# Shaping a nanobody against a RuvABC subunit

The target was the regulatory subunit of the bacterial RuvABC resolvasome, or possibly a single domain of it.

Target sequence: MIGRLQGILLEKQPPEILLNVQGVGYELLLPMTSFYDLPEIGQETTLFTHLVVREDAHLLFGFAQKTDRTLFRELIKTNGVWA

Starting nanobody: QVQLQESGGGLVQAGGSLRLSCTTSGRTSSIFAISWFRQAPGEEREFVGAIHRINGSTYYADSVKGRFTISRDNAKNTFYLQMNSLKTEDTAVYYCAADALSDESENGLTIYWGQGTQVTVSS

Structure prediction before any mutation:
Amino acid sequence: MIGRLQGILLEKQPPEILLNVQGVGYELLLPMTSFYDLPEIGQETTLFTHLVVREDAHLLFGFAQKTDRTLFRELIKTNGVWA
Amino acid sequence: QVQLQESGGGLVQAGGSLRLSCTTSGRTSSIFAISWFRQAPGEEREFVGAIHRINGSTYYADSVKGRFTISRDNAKNTFYLQMNSLKTEDTAVYYCAADALSDESENGLTIYWGQGTQVTVSS
């Protein structure tokens, strides 16, 4: 489980970013509430992460604040019981 | 899945005000956040602002801070963009979008778009 990444923001193409963590480029998907809270390209940022594993993909979601990830996990929990 | 319908666009004089509505339907309990974007002819879509559905926290682009306010009416599954002190530069098609749980995984987010509503600010 990847819970947190800190690195240099290399690219922004909503909803995606590329984050360089010591030479490893992580592609992350961000909700707009986190995406538009990012610093400028070239600046360091910290993202709290949630990994989604599918049969055909690994998707890494990123959140600017830990509280936003908590809201997302509450959303999953409420709707996961639905599904 | 989530459906979004914008309304309230129109023609307004500079300095005036206009309120846009974004009515959501479908699996509205899956919505994480609602965002507003705008697009002028020949330009890319520009983020305007956003609101978290659950706790109501809001975010705004620098170009609209102090002039635009996003709010919600939980009973109506409707989100609002109040636009004050309008300028000719605000002329665009305005879109609402939702970050919501994906129908396929239920544990990831995807984005759903409305059709857009035209706002024209005349001098």
């Amino acid at each position: 489980m990847i819970g947190r990444l800190q690195g240099i923001l290399l690219e922004k193409q909503p909803p995606e970013i590329l984050l360089n963590v010591q030479g490893v480029g992580y592609e992350l998907l961000l909700p707009m509430t986190s995406f538009y809270d990012l610093p400028e390209i070239g600046q360091e940022t910290t993202l709290f992460t949630h990994l989604v594993v599918r049969e055909d993909a690994h998707l890494l979601f990123g959140f600017a604040q830990k509280t936003d990830r908590t809201l997302f996990r509450e959303l999953i929990k409420t709707n996961g019981v639905w599904a | 899945q989530v459906q979004l319908q914008e309304s309230g666009g129109g023609l307004v004089q500079a300095g005036g005000s206009l309120r846009l509505s974004c009515t959501t339907s479908g699996r509205t309990s899956s919505i994480f956040a609602i965002s507003w974007f705008r697009q002028a002819p020949g330009e890319e879509r520009e983020f305007v602002g956003a609101i978290h559905r659950i706790n109501g926290s809001t975010y705004y682009a620098d170009s609209v801070k102090g002039r635009f306010t996003i709010s919600r009416d939980n009973a109506k599954n409707t989100f609002y963009l109040q636009m004050n002190s309008l300028k000719t530069e605000d002329t665009a098609v305005y879109y609402c979008a939702a970050d919501a749980l994906s129908d396929e995984s239920e544990n990831g987010l995807t984005i759903y778009w409305g059709q857009g509503t035209q706002v024209t600010v005349s001098s």

Every structure here was modeled, and every effect on binding was computed rather than measured.

## CDR3 and its neighboring loops

The first variant carried D99S in the nanobody's CDR3. Asp99 rested against target Pro31 and hydrogen-bonded to the backbone of target Met32. Predicted binding was sharply reduced, and the starting design remained the incumbent, the best design so far. The variant had no reliable bound structure, which suggested that this sequence relied on the carboxylate to hold the target backbone.

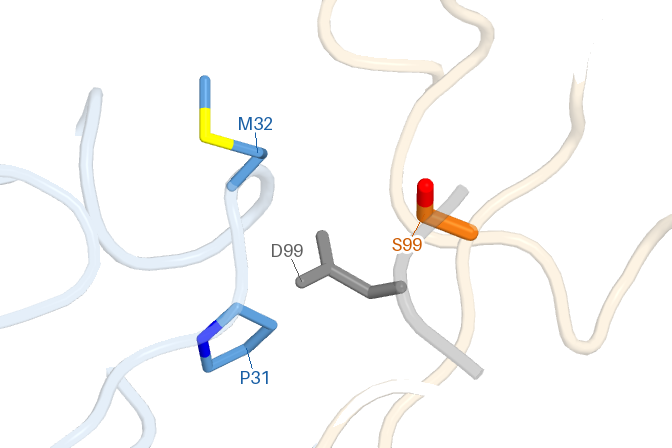
D99S beside target Pro31 and Met32, with the old side chain in gray, the new one in orange and target residues in blue. Here and below, any dashes link polar atoms that lie close in one sampled model; the discussion ignores those that don't recur across predictions.

The next variant combined H52Y, I54L, S105G and I111T. In CDR2, His52 touched target Thr33, Asp68 and Leu71 and hydrogen-bonded to Asp68, while Ile54 met Leu71. In CDR3, Ser105 grazed target Arg54 and Ile111 lay against target Met32. The set was predicted to be neutral and was not kept. Tyr52 and Thr111 preserved their predecessors' contacts, Leu54 shifted to target Glu74 and Leu75, and Gly105 had no stable partner. Enough of the interface apparently survived to leave the balance unchanged.

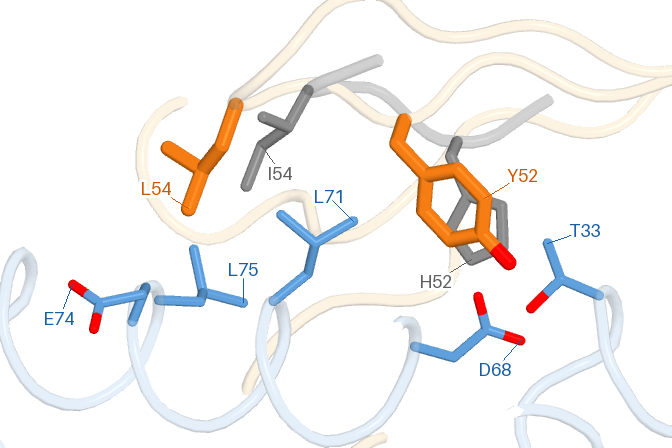
H52Y and I54L with target Thr33, Asp68, Leu71, Glu74 and Leu75.

S29M, I54L, D99W and E106M came together. Ser29 in CDR1 hydrogen-bonded to target Asn79, Ile54 touched target Leu71, Asp99 held target Pro31 and Met32, and Glu106 made no lasting contact. This variant was a far poorer predicted binder and could not be placed on the target with confidence. A bulky indole at the polar position 99 was a plausible cause, though no single substitution could be blamed.

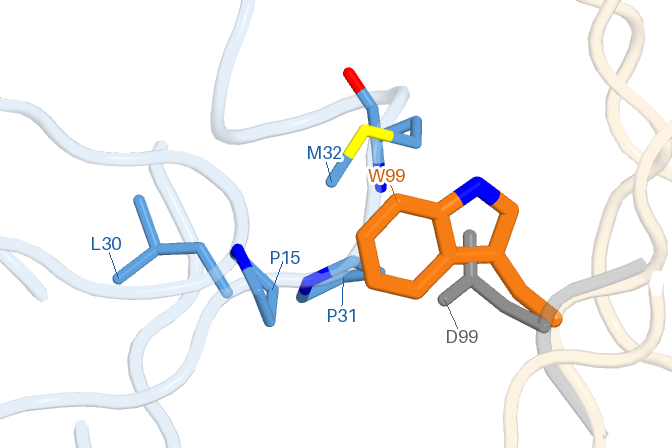
D99W, overlaid on the earlier design's pose, with target Pro15, Leu30, Pro31 and Met32.

L101H changed a CDR3 leucine that nestled against target Leu75, Ile76 and Asn79. It was predicted to be strongly deleterious. No dependable pose emerged, but a polar imidazole was probably a poor partner for the target's aliphatic side chains.

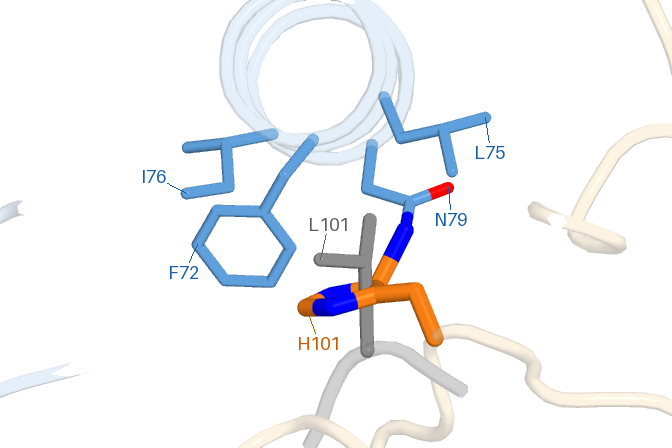
L101H with target Phe72, Leu75, Ile76 and Asn79.

L101W replaced the same leucine, on the same patch, with a much larger aromatic residue. The variant underperformed badly in silico. Trp101 kept target Ile76 and reached Phe72, Phe61 and Trp82, but gave up Leu75 and Asn79, while binder Phe32 lost target Phe63. Taken with the histidine result, this suggested that leucine's size and shape mattered along with its hydrophobicity.

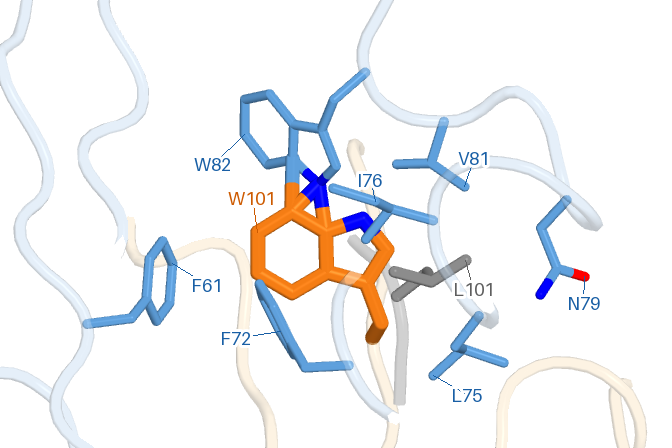
L101W among target Phe61, Phe72, Leu75, Ile76, Asn79, Val81 and Trp82.

Farther along CDR3, N107M replaced an asparagine that touched target Val52 and Ile76. Predicted binding was unchanged. Met107 kept Val52 and traded Ile76 for target Trp82, and binder His52 lost its hydrogen bond to target Asp68. The longer side chain seemed to redistribute contacts for no net gain.

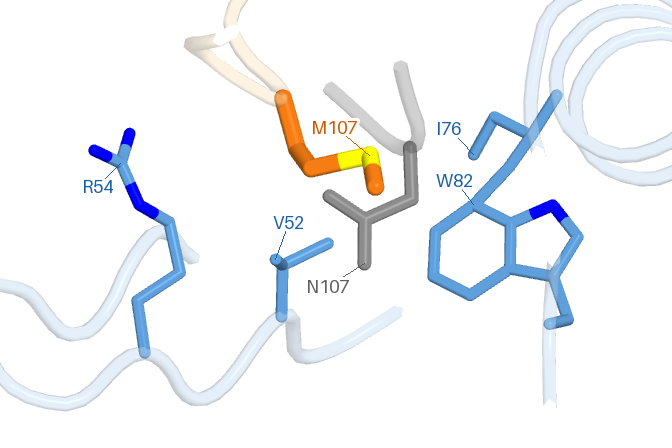
N107M with target Val52, Arg54, Ile76 and Trp82.

N107L put a branched hydrophobe in that asparagine's place beside target Val52 and Ile76. The substitution was predicted to be neutral, so Asn107 stayed. Leu107 only brushed those residues and target Phe72, implying that close packing at this position contributed little.

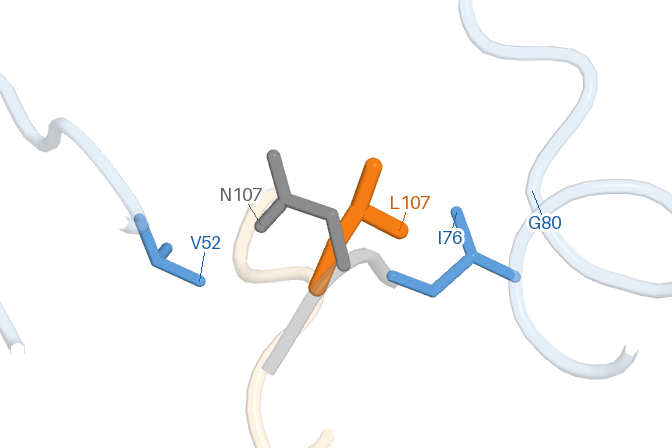
N107L with target Val52, Ile76 and Gly80.

## CDR1 and the target's backbone

R27L altered a CDR1 arginine that made only glancing contact with target Asn79. It was predicted to impair binding severely, and no convincing complex formed. So faint a contact did not explain so large a loss. An effect on the loop's conformation or charge was possible.

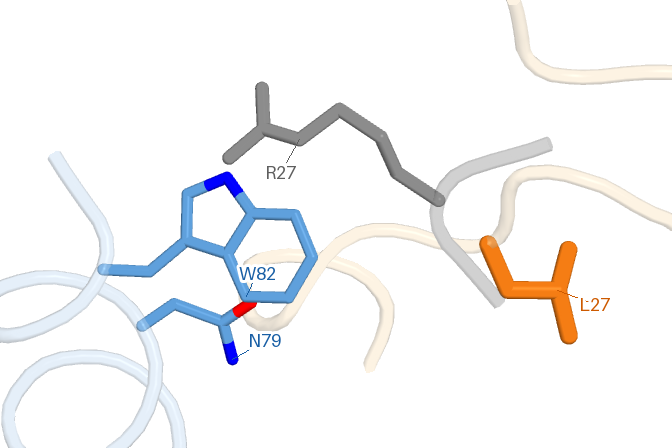
R27L, overlaid on the earlier design's pose, with target Asn79 and Trp82.

A33D replaced a CDR1 alanine that just reached target Thr33. The variant outperformed the starting design in silico and became the incumbent. Asp33 pressed against Thr33 and hydrogen-bonded to both its side chain and its backbone. That threonine lay near the start of a target helix, where backbone NH groups lack partners within the helix. A carboxylate is well suited to such a site, which probably explained the gain.

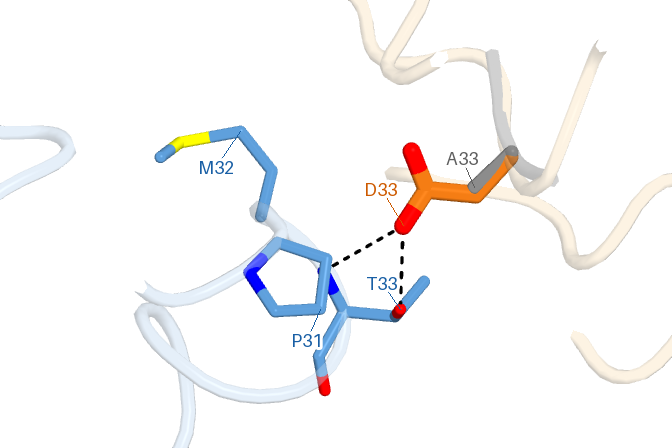
A33D with target Pro31, Met32 and Thr33.

D99S was then tried on the new incumbent, where Asp99 still touched target Pro31 and bonded to the Met32 backbone. This time it was predicted to improve binding, and it was carried forward. Ser99 retained both interactions. Elsewhere, binder Tyr59 gained a hydrogen bond to target Asp68, and binder Ile54 and Asn55 gained packing against target Leu75 and Leu71 respectively, although some framework and CDR3 contacts lapsed.

Only Asp33 separated this variant from the first one. A reasonable inference was that the start of the target helix favored a single nearby carboxylate. Once Asp33 supplied it, serine could keep the hydrogen bond at position 99 without crowding in another negative charge.

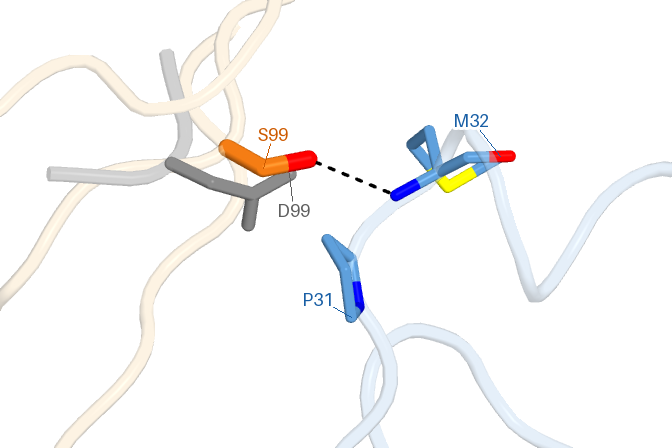
D99S with target Pro31 and Met32.

## CDR2, the facing helix and the rim of the site

S105I changed the CDR3 serine that skimmed target Arg54. Predicted binding was essentially unchanged, and the incumbent stood. Ile105 made only light contact with target Arg54 and Leu59, so it probably buried too little surface in this setting to matter.

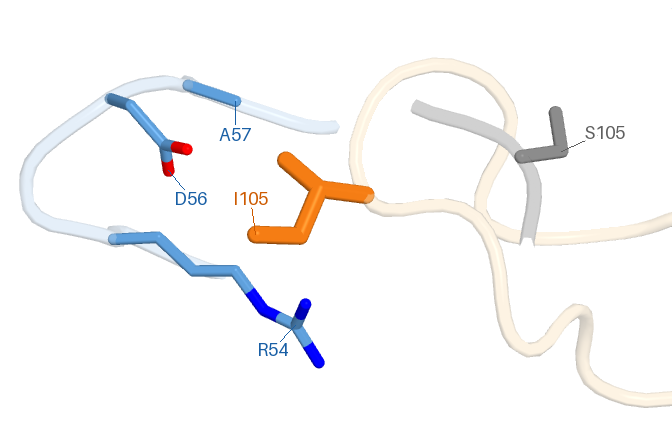
S105I, with the earlier binder overlaid on the new pose, near target Arg54, Asp56 and Ala57.

Another variant combined F32M, I54F, S57T and Y59H. Binder Phe32 sat among target Pro31, Leu71, Phe72 and Leu75, and Ile54 touched both of those leucines. Ser57 had no regular partner, while Tyr59 lay against target Thr33 and Tyr36 and bonded to Asp68. The result was a poorer predicted binder. The new Met32 and Phe54 each lost target Leu71, His59 kept only Tyr36, and Thr57 stayed out of contact. Binder Ser29 also lost its hydrogen bonding to target Asn79. Thinner coverage of the helix bearing Asp68 and Leu71 was a likely cause, though the individual effects could not be separated.

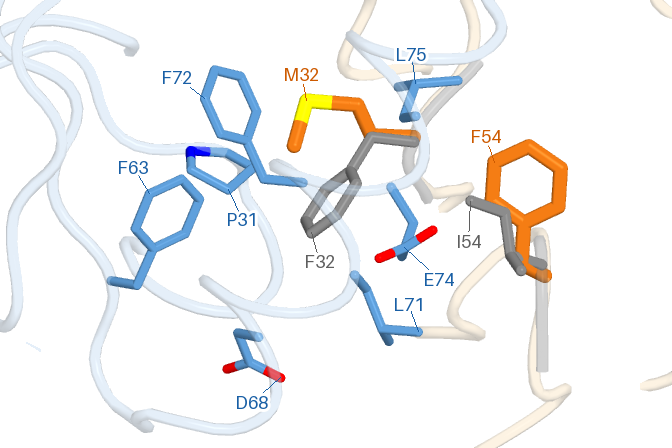
F32M and I54F with target Pro31, Phe63, Asp68, Leu71, Phe72, Glu74 and Leu75.

H52L replaced the CDR2 histidine that touched target Thr33 and Leu71 and hydrogen-bonded to Asp68. It was predicted to be neutral and was not adopted. Leu52 retained only Thr33, but binder Phe32 picked up target Asp68, and binder Asp33 gained a hydrogen bond to the backbone of target Met32. Those gains may have offset the loss, or the histidine's bond may have been worth little.

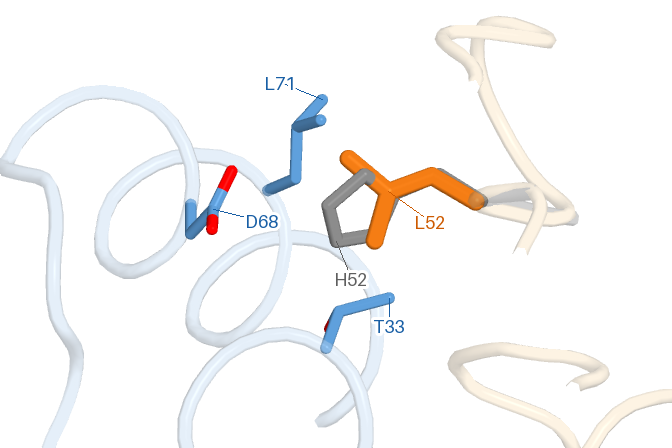
H52L with target Thr33, Asp68 and Leu71.

N55D added a negative charge to a CDR2 residue that leaned on target Leu71. The variant performed on a par with the incumbent in silico and was set aside. Asp55 kept the same contact, while binder His52 gained a hydrogen bond to target Thr33 and packed less against Asp68. The similar shapes of asparagine and aspartate likely accounted for the tolerance.

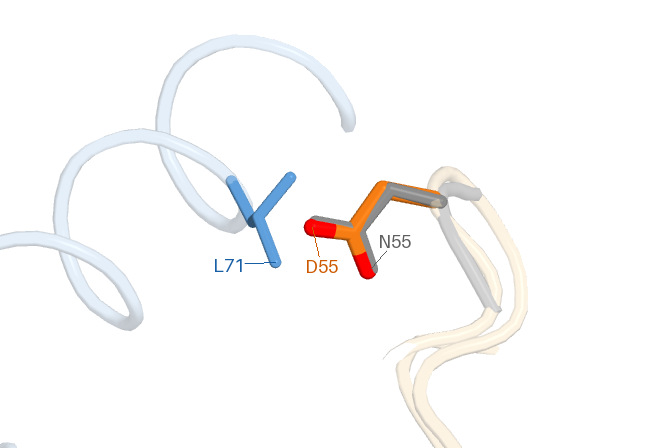
N55D beside target Leu71.

H52L, I54L, S105I and T110E were introduced together. His52 contacted target Thr33, Asp68 and Leu71, and Ile54 lay on target Leu71 and Leu75. Ser105 hardly reached target Arg54, and Thr110 had no consistent contact. The combination was predicted to be beneficial, and all four substitutions passed into the new incumbent.

Leu52 now touched target Thr33 and Leu71, and Leu54 rested on Leu75. Ile105 settled against target Arg54, Val81 and Trp82, while Glu110 found no steady partner. Binder Leu101 also reached Trp82, and Asp33 bonded to the backbone of target Met32. A broader hydrophobic contact around Trp82 was a plausible source of the gain. However, H52L and S105I had each been neutral alone and the other two were never isolated, so the credit belonged to the set.

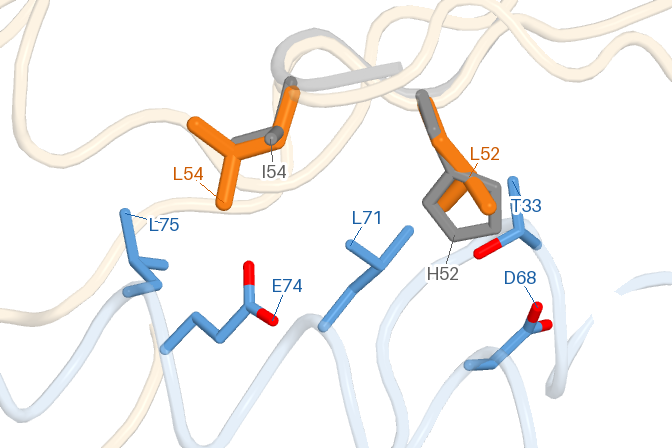
H52L and I54L with target Thr33, Asp68, Leu71, Glu74 and Leu75.

N107T altered the CDR3 asparagine, which by now only grazed target Leu29. Predicted binding was unchanged, and the asparagine was retained. Thr107 grazed the same residue, while binder Leu54 and Leu109 gained contact with target Leu71 and Leu29 respectively. As with methionine and leucine, the side chain at position 107 seemed to matter little.

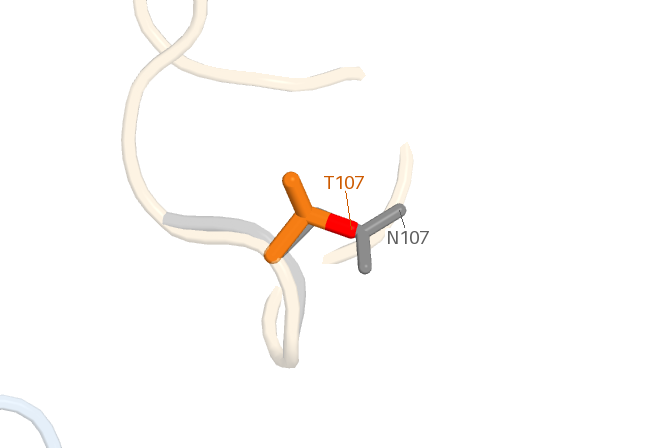
N107T, with no target residue near enough to be drawn.

## Around target Pro31 and Leu71

R27K, D33Y, Y59V and S99D formed the next variant. In the incumbent, Arg27 hydrogen-bonded to target Asn79, and Asp33 bonded to the target's Thr33 side chain and the backbone of Met32 and Thr33. Tyr59 engaged target Thr33, Tyr36 and Asp68, while Ser99 held target Pro31 and Met32. The variant underperformed by a wide margin in silico.

Lys27 and Val59 made no lasting contact. Tyr33 lay against target Pro31 and Thr33 and bonded to Asp68, but the backbone hydrogen bonds from position 33 were gone, although Asp99 kept its own. The combined loss of polar anchors probably drove the decline, and returning a carboxylate to position 99 did not make up for it.

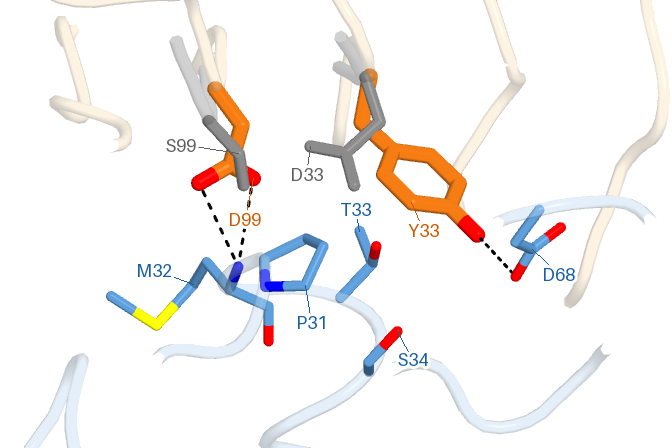
D33Y and S99D with target Pro31, Met32, Thr33, Ser34 and Asp68.

F32R replaced the CDR1 phenylalanine surrounded by target Pro31, Phe63, Asp68, Leu71, Phe72 and Leu75. It was predicted to be highly deleterious, leaving no trustworthy pose. Although Asp68 offered a possible salt bridge, the pocket was mostly nonpolar, and burying a charge in place of the aromatic ring was probably too costly.

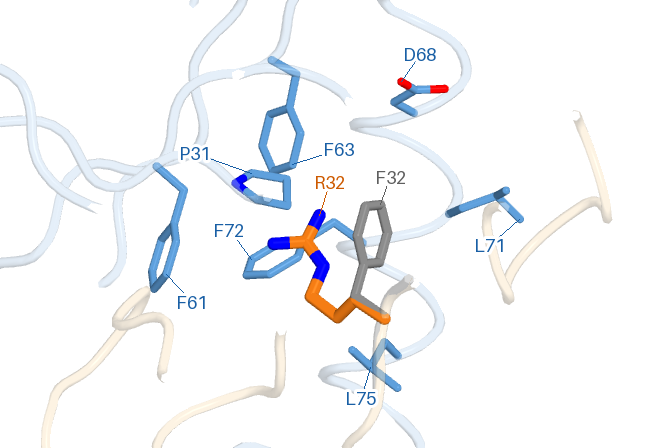
F32R, overlaid on the earlier design's pose, with target Pro31, Phe61, Phe63, Asp68, Leu71, Phe72 and Leu75.

N55D was revisited in the current incumbent, where Asn55 still touched target Leu71. It was again predicted to be neutral and was not kept. Asp55 held that contact, and binder Leu54 also reached Leu71. The position appeared indifferent to the added charge in either background.

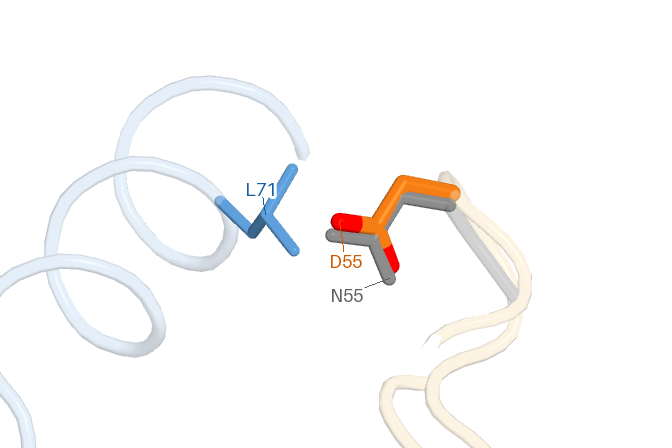
N55D next to target Leu71.

## The whole interface

The best design overall carried A33D, H52L, I54L, D99S, S105I and T110E. It was a far better predicted binder than the starting nanobody, and its interface was modeled with confidence.

Final nanobody: QVQLQESGGGLVQAGGSLRLSCTTSGRTSSIFDISWFRQAPGEEREFVGAILRLNGSTYYADSVKGRFTISRDNAKNTFYLQMNSLKTEDTAVYYCAASALSDEIENGLEIYWGQGTQVTVSS

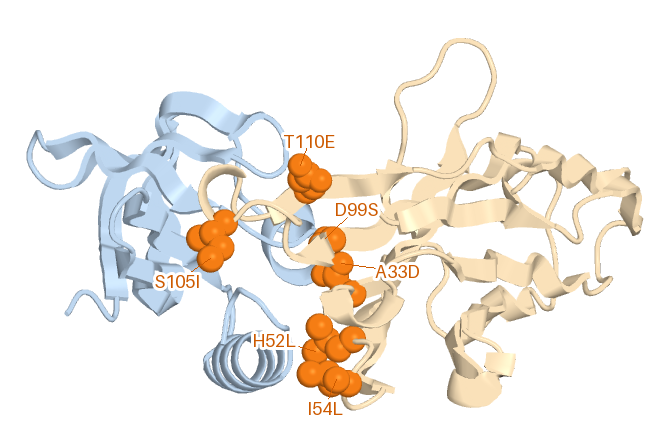
The final complex, with the target in pale blue, the binder in pale orange and side chains that differ from the start as orange spheres.

The predictions favored a binder with a polar anchor at the start of the target helix bearing Met32 and Thr33. Aspartate at binder position 33 and serine at 99 were the best pairing tried, and the serine helped only once that aspartate was present. Further hydrogen bonds ran from binder Tyr59 to target Asp68, and from binder Arg27 and Ser29 to target Asn79.

Beside that anchor, the models favored closely fitted hydrophobic side chains: phenylalanine at binder position 32 in the pocket between target Pro31 and Leu75, and leucine at 101 against target Leu75, Ile76 and Trp82. Leucines at 52 and 54 and isoleucine at 105 were favored as a group, together with Glu110. Binder Phe37, Phe47, Leu109 and Ile111 completed the packing around target Pro31, Met32 and Tyr36, though none was tested alone. Positions 55 and 107 tolerated every substitution tried without benefiting from any.

The predictions argued against arginine at binder position 32, histidine or tryptophan at 101, and leucine in place of Arg27. They also disfavored leaving the backbone of target Met32 and Thr33 without a nearby carboxylate.